What a Nanobody Needs on a Loop Surface of a Halobacterial Output Domain Protein

The surface in question is built from loops. Its middle is a run of small and nonpolar residues, with an alanine, a tyrosine and a valine close together. One side carries charge, with an aspartate next to a lysine, and the other carries a tyrosine followed by two prolines and a valine. A binder here needs nonpolar and aromatic side chains for the middle and the proline side, and suitable charge for the lysine. The target is a Halobacterial output domain-containing protein from unclassified Caldilineaceae, and the binder is a nanobody, a single antibody domain. The structures are computed models, and the binding outcomes reflect only how good each interface is predicted to be, with no experiment behind them.

Target sequence: MPVADGNRQAAARQVLAERLSVVPDSLEFVSEQAVQWSDTSLGCPEPDKAYATVIVPGYRITFQHDGSQYEVHTADETGEDATYPPVSCEGG
Starting nanobody, the first parent sequence: QVQLQESGGGLVQAGGSLRLSCAASGSTSGLKLMGWYRQAPGKEREFVATITIGRRAYYADSVKGRFTISRDNAKNTVYLQMNSLKPEDTAVYYCAVSRDAYGISYGGDGYWGQGTQVTVSS

Co-folded model of the target and the binder:
């Protein structure tokens, strides 16, 4: 069963709000795009880190804040305590 | 502050089996990700298998169906059962663990064993 979009977007919003040090409600949702990530970094690889090189289905969720757009990357699986929480990285 | 000890490597004929073990000691609370990587001479270290604290396993395509990863959280130990071994599986196998759910750092919050040699003869 797919995860409800509201739960996914709410989790992504919290991650981005924490990264930007803003209140979550100040983030405007822009879009959500289905993506097949090429490894477990969810498209946010860090240097000097080894990842499992498996395809991870997920989403690219875009928010707008103060004239700029920011992405949060997610998986789509719903296991208990989700295996891969949302992640945001440089790009915005 | 986490030390890893691999064991179970050795020489085996093609078609044979080996079971690798890796015991973690020291400050082992919060290890979310455990896994195995391997490196053949002249090649880069490559992903073999990882397992989360919730026991969800991931495998490289080249080993899927032949290798099984498991973990014993009470013993802080990860295992790799390797069946139907092929000469191309010959490599040093490194145990690795991390408090990060996404990947294993080569420094910082990631920990790597010294490696155990697996040699598969034809």

Numbering runs sequentially along each chain. In the starting model, binder residues Tyr37, Phe47 and Trp112, all from the framework, rest on the target's middle around Ala50, Ala52 and Val54. In the second binding loop, Arg56 pairs with target Glu77, and Tyr58 lies against target Val54 and Tyr84. The third loop does the most: Asp100 forms a salt bridge with target Lys49, Tyr102 reaches target Leu42, Tyr84 and Pro85, and Ile104 and Tyr106 make backbone hydrogen bonds to target Ala50 and Asp48. Each step below is compared with the parent sequence of the moment.

In step 1, with Gly103Ala/Tyr106Arg, the hold of the binder on the target is predicted to loosen greatly, and the parent sequence stays. Tyr106 lies over target Asp48, Lys49 and Ala50, while Gly103 grazes Lys49, Ala50 and Tyr51. The variant's model settles on no reliable placement, so its new contacts cannot be read. Arginine probably suffers from bringing positive charge near Lys49, though the two mutations are not separated.

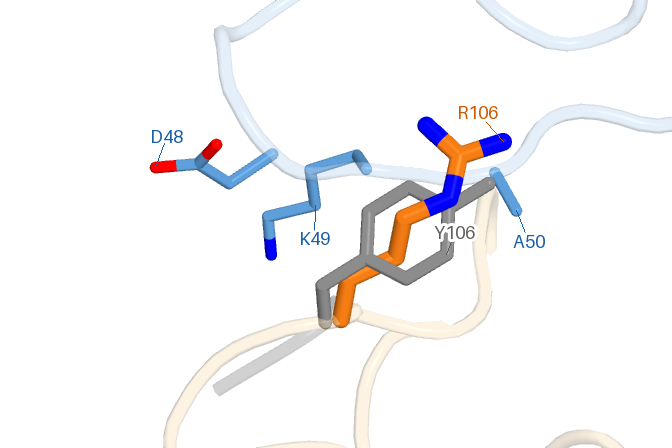
Binder mutation Tyr106Arg near target Asp48, Lys49 and Ala50, with the old side chain gray, the new one orange and the target residues blue. Only one of the repeated predictions is pictured each time, with dashes for its possible hydrogen bonds; the discussion ignores those that don't recur across predictions.

In step 2, in the Arg56Asn/Ile104Glu variant, the interaction with the target is modelled as far weaker, and the parent sequence is kept. Arg56 gives up its salt bridge with target Glu77. Ile104 sits where the binder's backbone bonds to that of target Ala50, and again no dependable pose emerges. A likely difficulty is the charge glutamate brings to a place held by a nonpolar side chain.

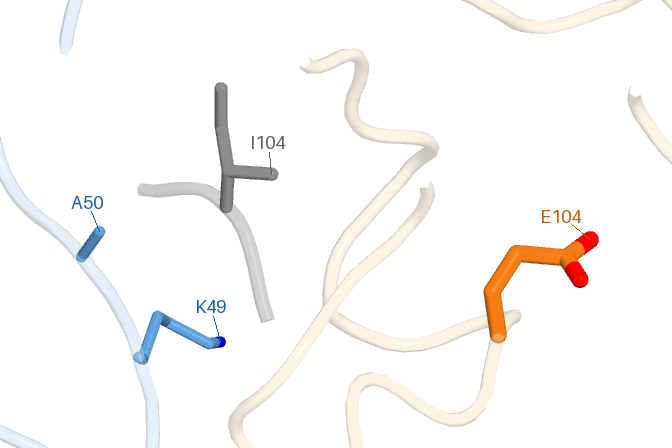
Binder mutation Ile104Glu, laid onto the earlier design's pose, near target Lys49 and Ala50.

In step 3, the predicted outcome of Tyr58Trp/Gly107Thr is a gain in binding to the target, and both mutations enter the parent sequence. Tyr58 rests on target Val54 and Tyr84; Trp58 keeps both, adds Val56 and forms a hydrogen bond to Tyr84. Thr107 makes only slight contact with target Asp48, where glycine has no steady contact. The larger aromatic side chain plausibly helps, but the pair is tested only together.

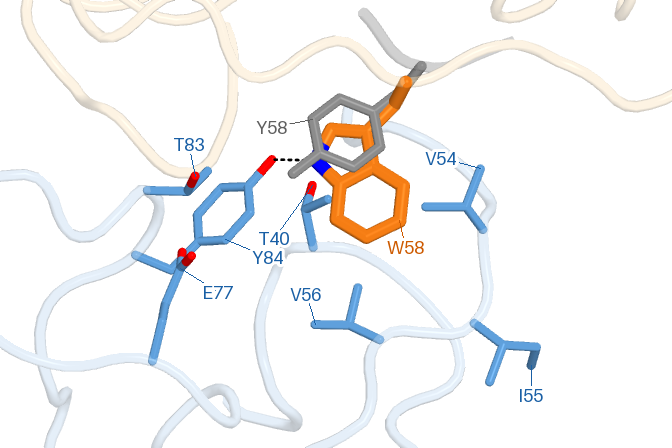
Binder mutation Tyr58Trp near target Thr40, Val54, Ile55, Val56, Glu77, Thr83 and Tyr84.

In step 4, under Tyr102Leu/Tyr106Trp, predicted affinity for the target goes down, and the parent sequence remains. Tyr102 in the parent touches target Leu42, Tyr84, Pro85 and Val87, and its side chain hydrogen-bonds to the backbone of Pro85 and Pro86. Leu102 keeps the backbone bond to Thr40 but loses Leu42, Val87 and those side-chain bonds, which leucine cannot make. Trp106 keeps the contacts of Tyr106, and binder Ser105 gains a hydrogen bond to Asp48. The visible losses are at 102, but the share of each mutation is unknown.

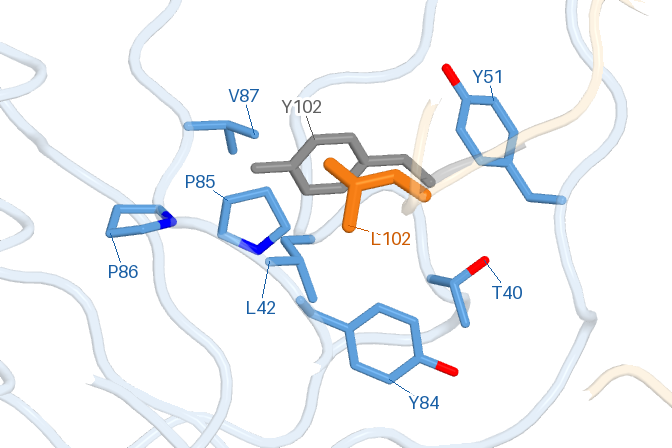
Binder mutation Tyr102Leu near target Thr40, Leu42, Tyr51, Tyr84, Pro85, Pro86 and Val87.

In step 5, with Thr52Asp/Tyr106Lys, the binder's hold on the target is expected to loosen by a wide margin, and the parent sequence stands. Thr52 rests against target Thr83, and Tyr106 covers Asp48, Lys49 and Ala50. The model finds no trustworthy arrangement for the replacements. As with arginine in step 1, lysine at 106 gives up an aromatic ring and puts positive charge near target Lys49, a plausible but unisolated cause.

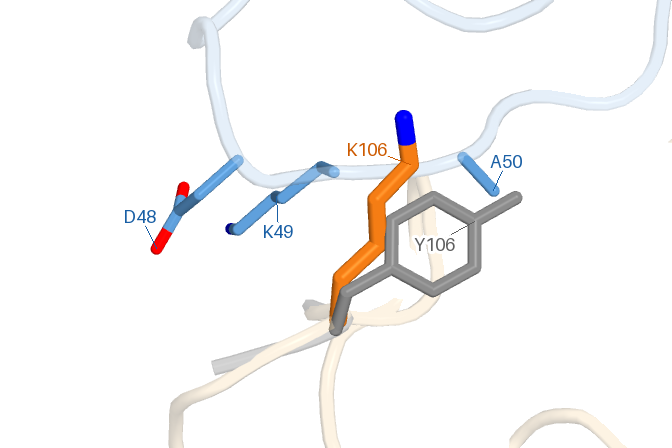
Binder mutation Tyr106Lys near target Asp48, Lys49 and Ala50.

In step 6, in the Trp58Phe/Tyr102Val variant, the interaction with the target is predicted to be preserved, about level with the parent sequence, which is retained. Phe58 still meets target Val54 and Tyr84 and adds Thr83, but loses Val56 and the hydrogen bond. Val102 touches Thr40, Tyr51 and Tyr84, without the hydrogen bonds of Tyr102. New hydrogen bonds from binder Ser105 and Thr107 to target Asp48 may offset these losses. So the loss of tyrosine at 102 need not be costly in every combination.

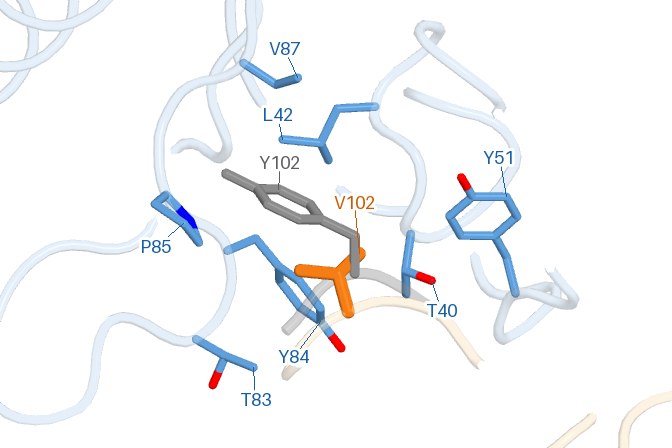
Binder mutation Tyr102Val near target Thr40, Leu42, Tyr51, Thr83, Tyr84, Pro85 and Val87.

In step 7, the computed outcome of Trp58His/Tyr102Asp is a gain in binding to the target, and this variant becomes the parent sequence. His58 keeps target Val54 and the hydrogen bond to Tyr84, but not Val56. Asp102 keeps the backbone bond to Thr40 and contact with Tyr84, gives up Leu42, Pro85 and Val87, and gains a salt bridge with Lys49. That attraction between opposite charges may help, although Asp102 also lies close to the like charge of target Glu46. The two mutations are not separated.

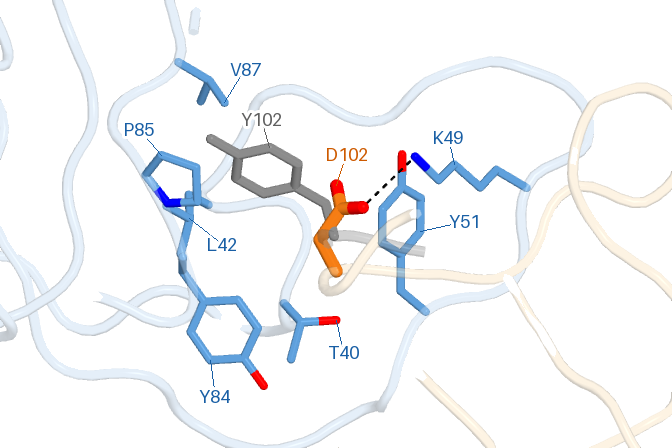
Binder mutation Tyr102Asp near target Thr40, Leu42, Lys49, Tyr51, Tyr84, Pro85 and Val87.

In step 8, under Arg56Lys/Asp102Tyr, predicted affinity for the target holds steady, and the parent sequence is unchanged. Lys56 leaves target Glu77 and rests on Thr83 instead. Tyr102 loses the salt bridge with Lys49 but regains Leu42, Pro85 and Val87, with a side-chain hydrogen bond to the backbone of Pro85. The likeliest reading is an even trade of charge pairing for aromatic and nonpolar contact.

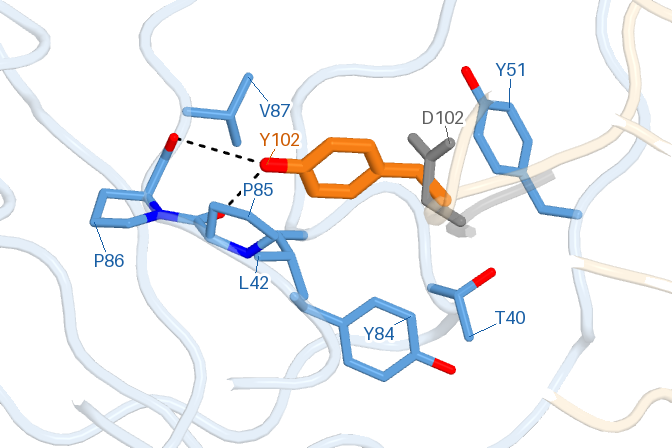
Binder mutation Asp102Tyr near target Thr40, Leu42, Tyr51, Tyr84, Pro85, Pro86 and Val87.

In step 9, with Asp100Asn/Gly103Ala, the hold of the binder on the target is predicted to loosen severely, so the parent sequence stays. Asp100 forms a salt bridge with target Lys49; Asn100 has no steady contact, and binder Asp102 loses its own salt bridge with Lys49 as well. Ala103 rests on Lys49 and Tyr51. Asparagine carries no charge to pair with lysine, which probably contributes, but the change at Gly103 may matter too.

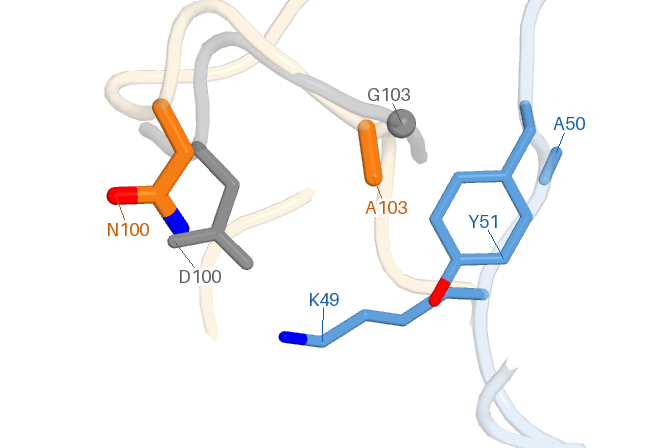
Binder mutations Asp100Asn and Gly103Ala near target Lys49, Ala50 and Tyr51.

In step 10, in the Thr50Arg/Gly103Ala variant, the interaction with the target is modelled as much weaker, and the parent sequence is kept. Thr50 makes light contact with target Ala52, and Gly103 skims Lys49, Ala50 and Tyr51. No firm pose is available for the variant. Arginine is much larger than threonine and may not fit beside Ala52, but this remains an inference from a paired change.

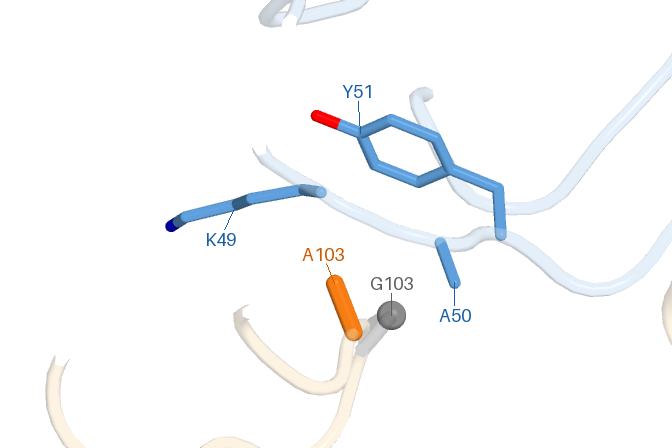
Binder mutation Gly103Ala near target Lys49, Ala50 and Tyr51.

In step 11, the expected outcome of His58Tyr/Gly103Leu/Tyr106Phe is a large loss of binding to the target, and the parent sequence is retained. His58 touches target Val54 and hydrogen-bonds to Tyr84, while Tyr106 covers Asp48, Lys49 and Ala50. The variant's placement is too uncertain to interpret. Tyrosine at 58 is present in the starting design, so it is not unusable in itself; the bulk of leucine in place of glycine is one possible cause among the three mutations.

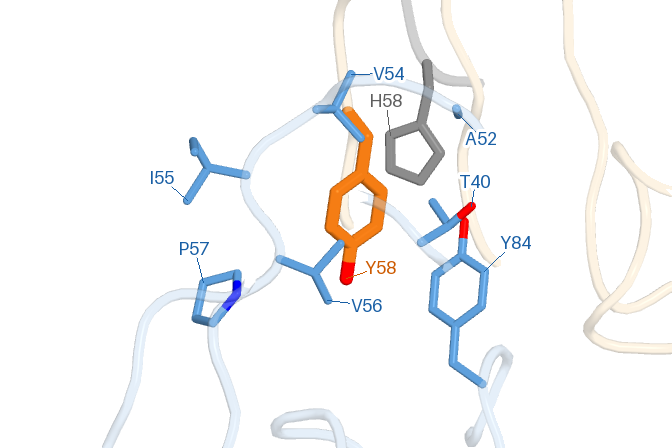
Binder mutation His58Tyr near target Thr40, Ala52, Val54, Ile55, Val56, Pro57 and Tyr84.

In step 12, under Arg56Lys/Ala101Ile/Asp102Tyr, predicted affinity for the target goes up by a large margin, and all three mutations enter the parent sequence. Lys56 rests on target Thr83. Tyr102 meets Tyr84, Pro85 and Val87, with a side-chain hydrogen bond to the backbone of Pro85. Ala101 only brushes Thr83 and Tyr84, whereas Ile101 sits firmly against Tyr84. Step 8 tests the other two mutations without Ala101Ile, against the same parent, and finds no real change. The gain therefore traces to Ala101Ile in this setting, probably because a larger nonpolar side chain covers more of Tyr84.

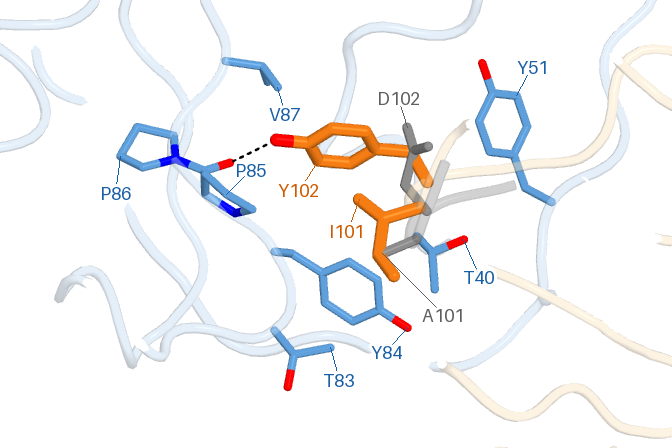
Binder mutations Ala101Ile and Asp102Tyr near target Thr40, Tyr51, Thr83, Tyr84, Pro85, Pro86 and Val87.

In step 13, with Asp100His/Ser105Val, the binder's hold on the target is predicted to loosen greatly, and the parent sequence stands. Asp100 has its salt bridge with target Lys49, and Ser105 lies lightly against Asp48 and Lys49. The variant yields no pose to rely on. Histidine lacks the negative charge that pairs with lysine, a reasonable partial explanation, with the effect of Ser105Val unresolved.

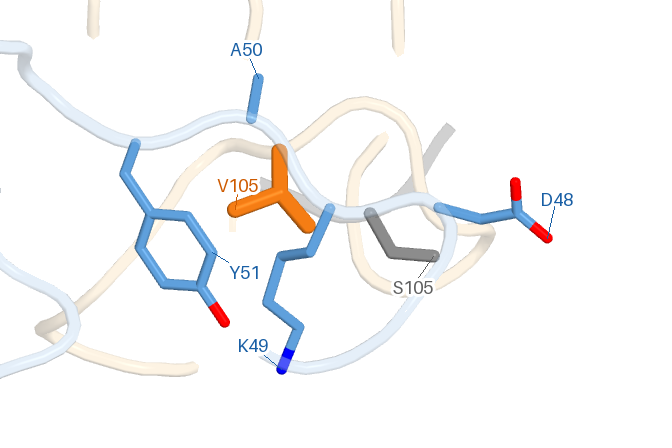
Binder mutation Ser105Val, laid onto the earlier design's pose, near target Asp48, Lys49, Ala50 and Tyr51.

In step 14, in the His58Phe/Gly103Pro variant, the interaction with the target is expected to be far weaker, and the parent sequence remains. His58 rests on target Ala52 and Val54 and hydrogen-bonds to Tyr84. Phenylalanine cannot make that bond, yet Phe58 is tolerated in step 6 in a different combination. The added bulk of proline at 103 may therefore matter, but with no settled model the cause stays open.

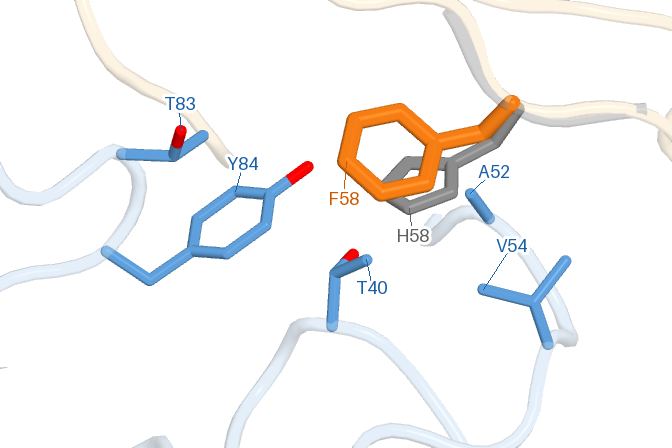
Binder mutation His58Phe, laid onto the earlier design's pose, near target Thr40, Ala52, Val54, Thr83 and Tyr84.

In step 15, the predicted outcome of Tyr102Ile/Gly103Leu is a large loss of binding to the target, and the parent sequence is kept. Tyr102 lies against target Tyr84, Pro85 and Val87, and its side chain bonds to the backbone of Pro85. Isoleucine has neither the ring nor the hydroxyl group, which may contribute. Leu103 again puts bulk where glycine has none, and the uncertain placement cannot separate the two.

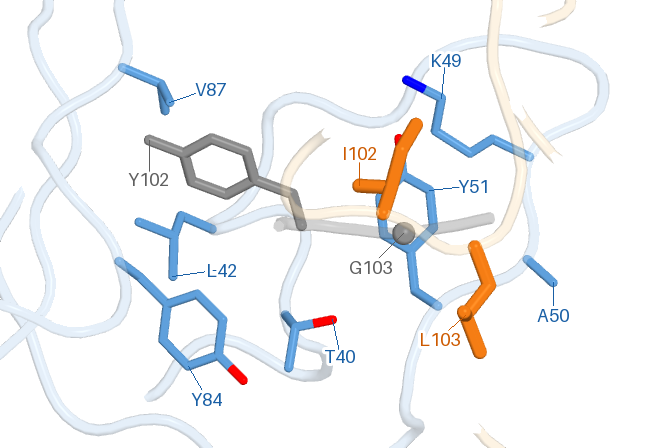
Binder mutations Tyr102Ile and Gly103Leu, laid onto the earlier design's pose, near target Thr40, Leu42, Lys49, Ala50, Tyr51, Tyr84 and Val87.

In step 16, under Arg55Gly/His58Tyr/Ser105Gly, predicted affinity for the target goes down sharply, and the parent sequence stays. Arg55 has no steady contact with the target. His58 meets Ala52, Val54 and Tyr84, and Ser105 lies near Asp48 and Lys49. The variant has no well-defined pose, and the parent's contacts do not explain so large a drop.

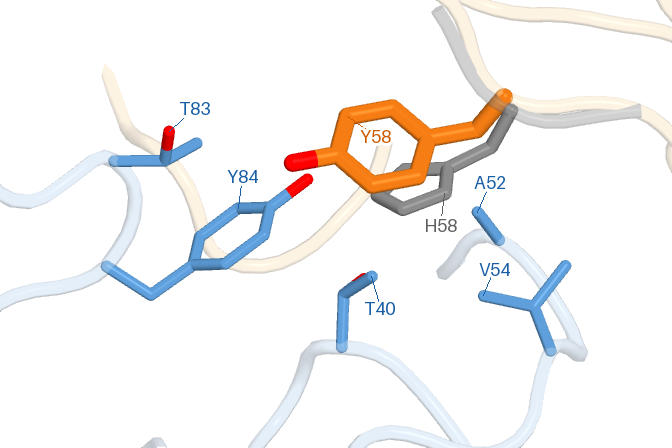
Binder mutation His58Tyr, laid onto the earlier design's pose, near target Thr40, Ala52, Val54, Thr83 and Tyr84.

In step 17, with Thr50Tyr/His58Phe/Ile104Asn, the hold of the binder on the target is modelled as loosening heavily, and the parent sequence is unchanged. Thr50 lightly meets target Ala52, His58 bonds to Tyr84, and Ile104 shares backbone hydrogen bonding with Ala50. The replacements cannot be placed with confidence. Asparagine, like glutamate in step 2, puts a polar group where isoleucine is nonpolar, a possible cause that the other two mutations obscure.

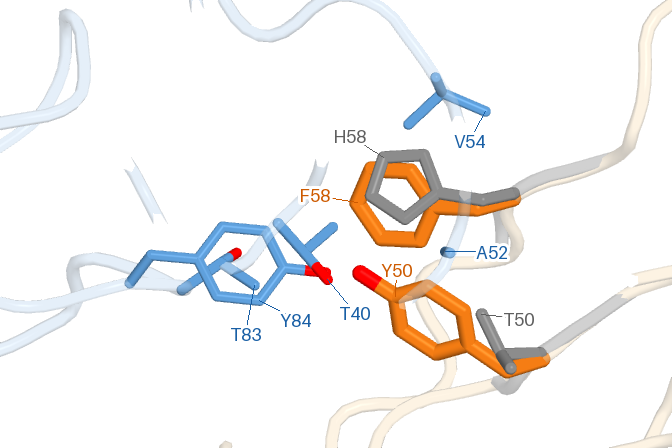
Binder mutations Thr50Tyr and His58Phe, laid onto the earlier design's pose, near target Thr40, Ala52, Val54, Thr83 and Tyr84.

In step 18, in the Asp100Tyr/Ile101Val/Tyr106Phe variant, the interaction with the target is predicted to be greatly weakened, and the parent sequence is retained. Tyr100 rests on target Lys49 but cannot form the salt bridge of Asp100. Val101 still touches Tyr84, and Phe106 keeps its backbone bond to Asp48 and its contact with Asp48 and Ala50, adding Lys49. Binder Phe47 loses Thr53. The missing charge pair is the clearest change, though it hardly accounts for the whole drop.

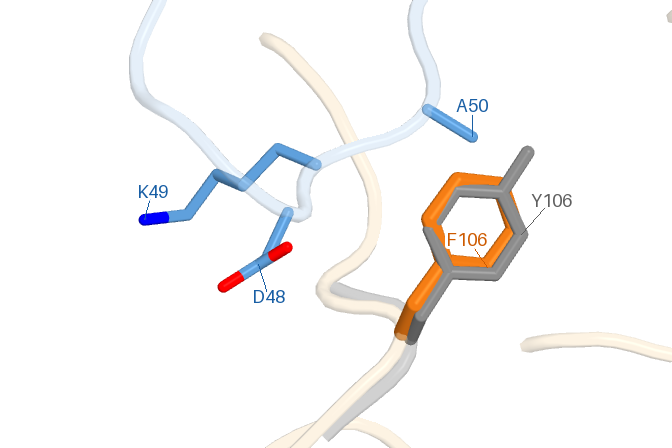
Binder mutation Tyr106Phe near target Asp48, Lys49 and Ala50.

In step 19, the computed outcome of Ser105Tyr/Tyr106Val is a large loss of binding to the target, and the parent sequence stays. Ser105 makes slight contact with target Asp48 and Lys49, while Tyr106 lies against Asp48 and Ala50. The model offers no clear placement for the variant. Valine is smaller and has no ring, so it probably covers less of this surface, but the bulk of Tyr105 may also interfere.

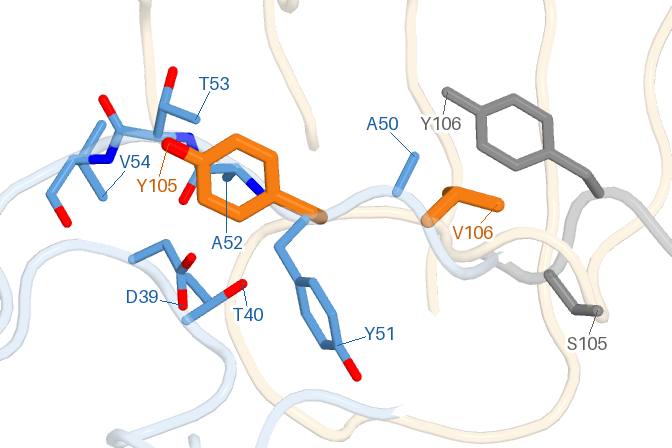
Binder mutations Ser105Tyr and Tyr106Val, laid onto the earlier design's pose, near target Asp39, Thr40, Ala50, Tyr51, Ala52, Thr53 and Val54.

The best design overall is the parent sequence set in step 12. It differs from the starting nanobody by Arg56Lys, Tyr58His, Ala101Ile and Gly107Thr, and its predicted binding is far better than that of the start.

Final nanobody: QVQLQESGGGLVQAGGSLRLSCAASGSTSGLKLMGWYRQAPGKEREFVATITIGRKAHYADSVKGRFTISRDNAKNTVYLQMNSLKPEDTAVYYCAVSRDIYGISYTGDGYWGQGTQVTVSS

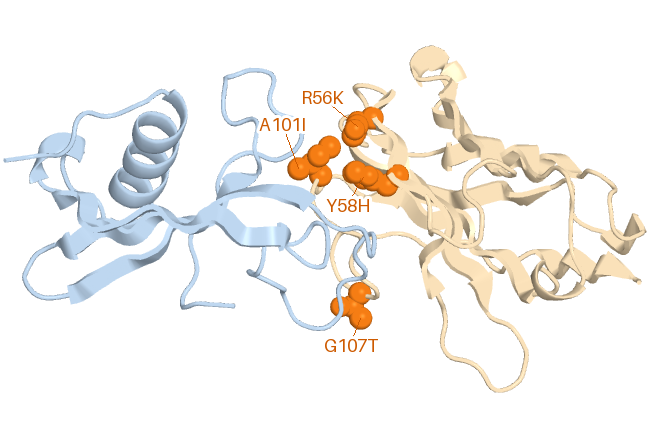
The whole final complex, with the target pale blue, the binder pale orange and the side chains that differ from the start shown as orange spheres.

For this target, the predictions favor a binder whose third loop carries most of the interface. The best-supported lesson is at 101, where isoleucine against target Tyr84 outdoes alanine; valine there appears only in a losing triple. At 100, they favor aspartate, whose negative charge pairs with target Lys49; asparagine, histidine and tyrosine all appear in much weaker variants. At 106, they favor tyrosine over Asp48 and Ala50, since arginine, lysine, tryptophan, phenylalanine and valine all accompany losses. They also favor glycine at 103, nonpolar isoleucine at 104 and small, polar serine at 105. Every replacement tried at these positions came with others, so these are cautions rather than proofs.

Other positions allow more choice. At 102, tyrosine suits the proline side and is in the best design, but aspartate and valine also hold up in some combinations, while leucine and isoleucine appear only in losing ones. At 58, histidine, tryptophan, tyrosine and phenylalanine all occur in designs that hold, so the surroundings seem to matter; histidine, touching Ala52 and Val54 and bonding to Tyr84, is in the best. At 56, lysine can replace arginine without apparent cost, even though the salt bridge to Glu77 goes. Threonine at 107 is carried forward, but its own effect is unknown. What the predictions advise against is bulk at 103 or 50, positive charge at 106, polar or charged side chains at 104, and loss of the negative charge at 100.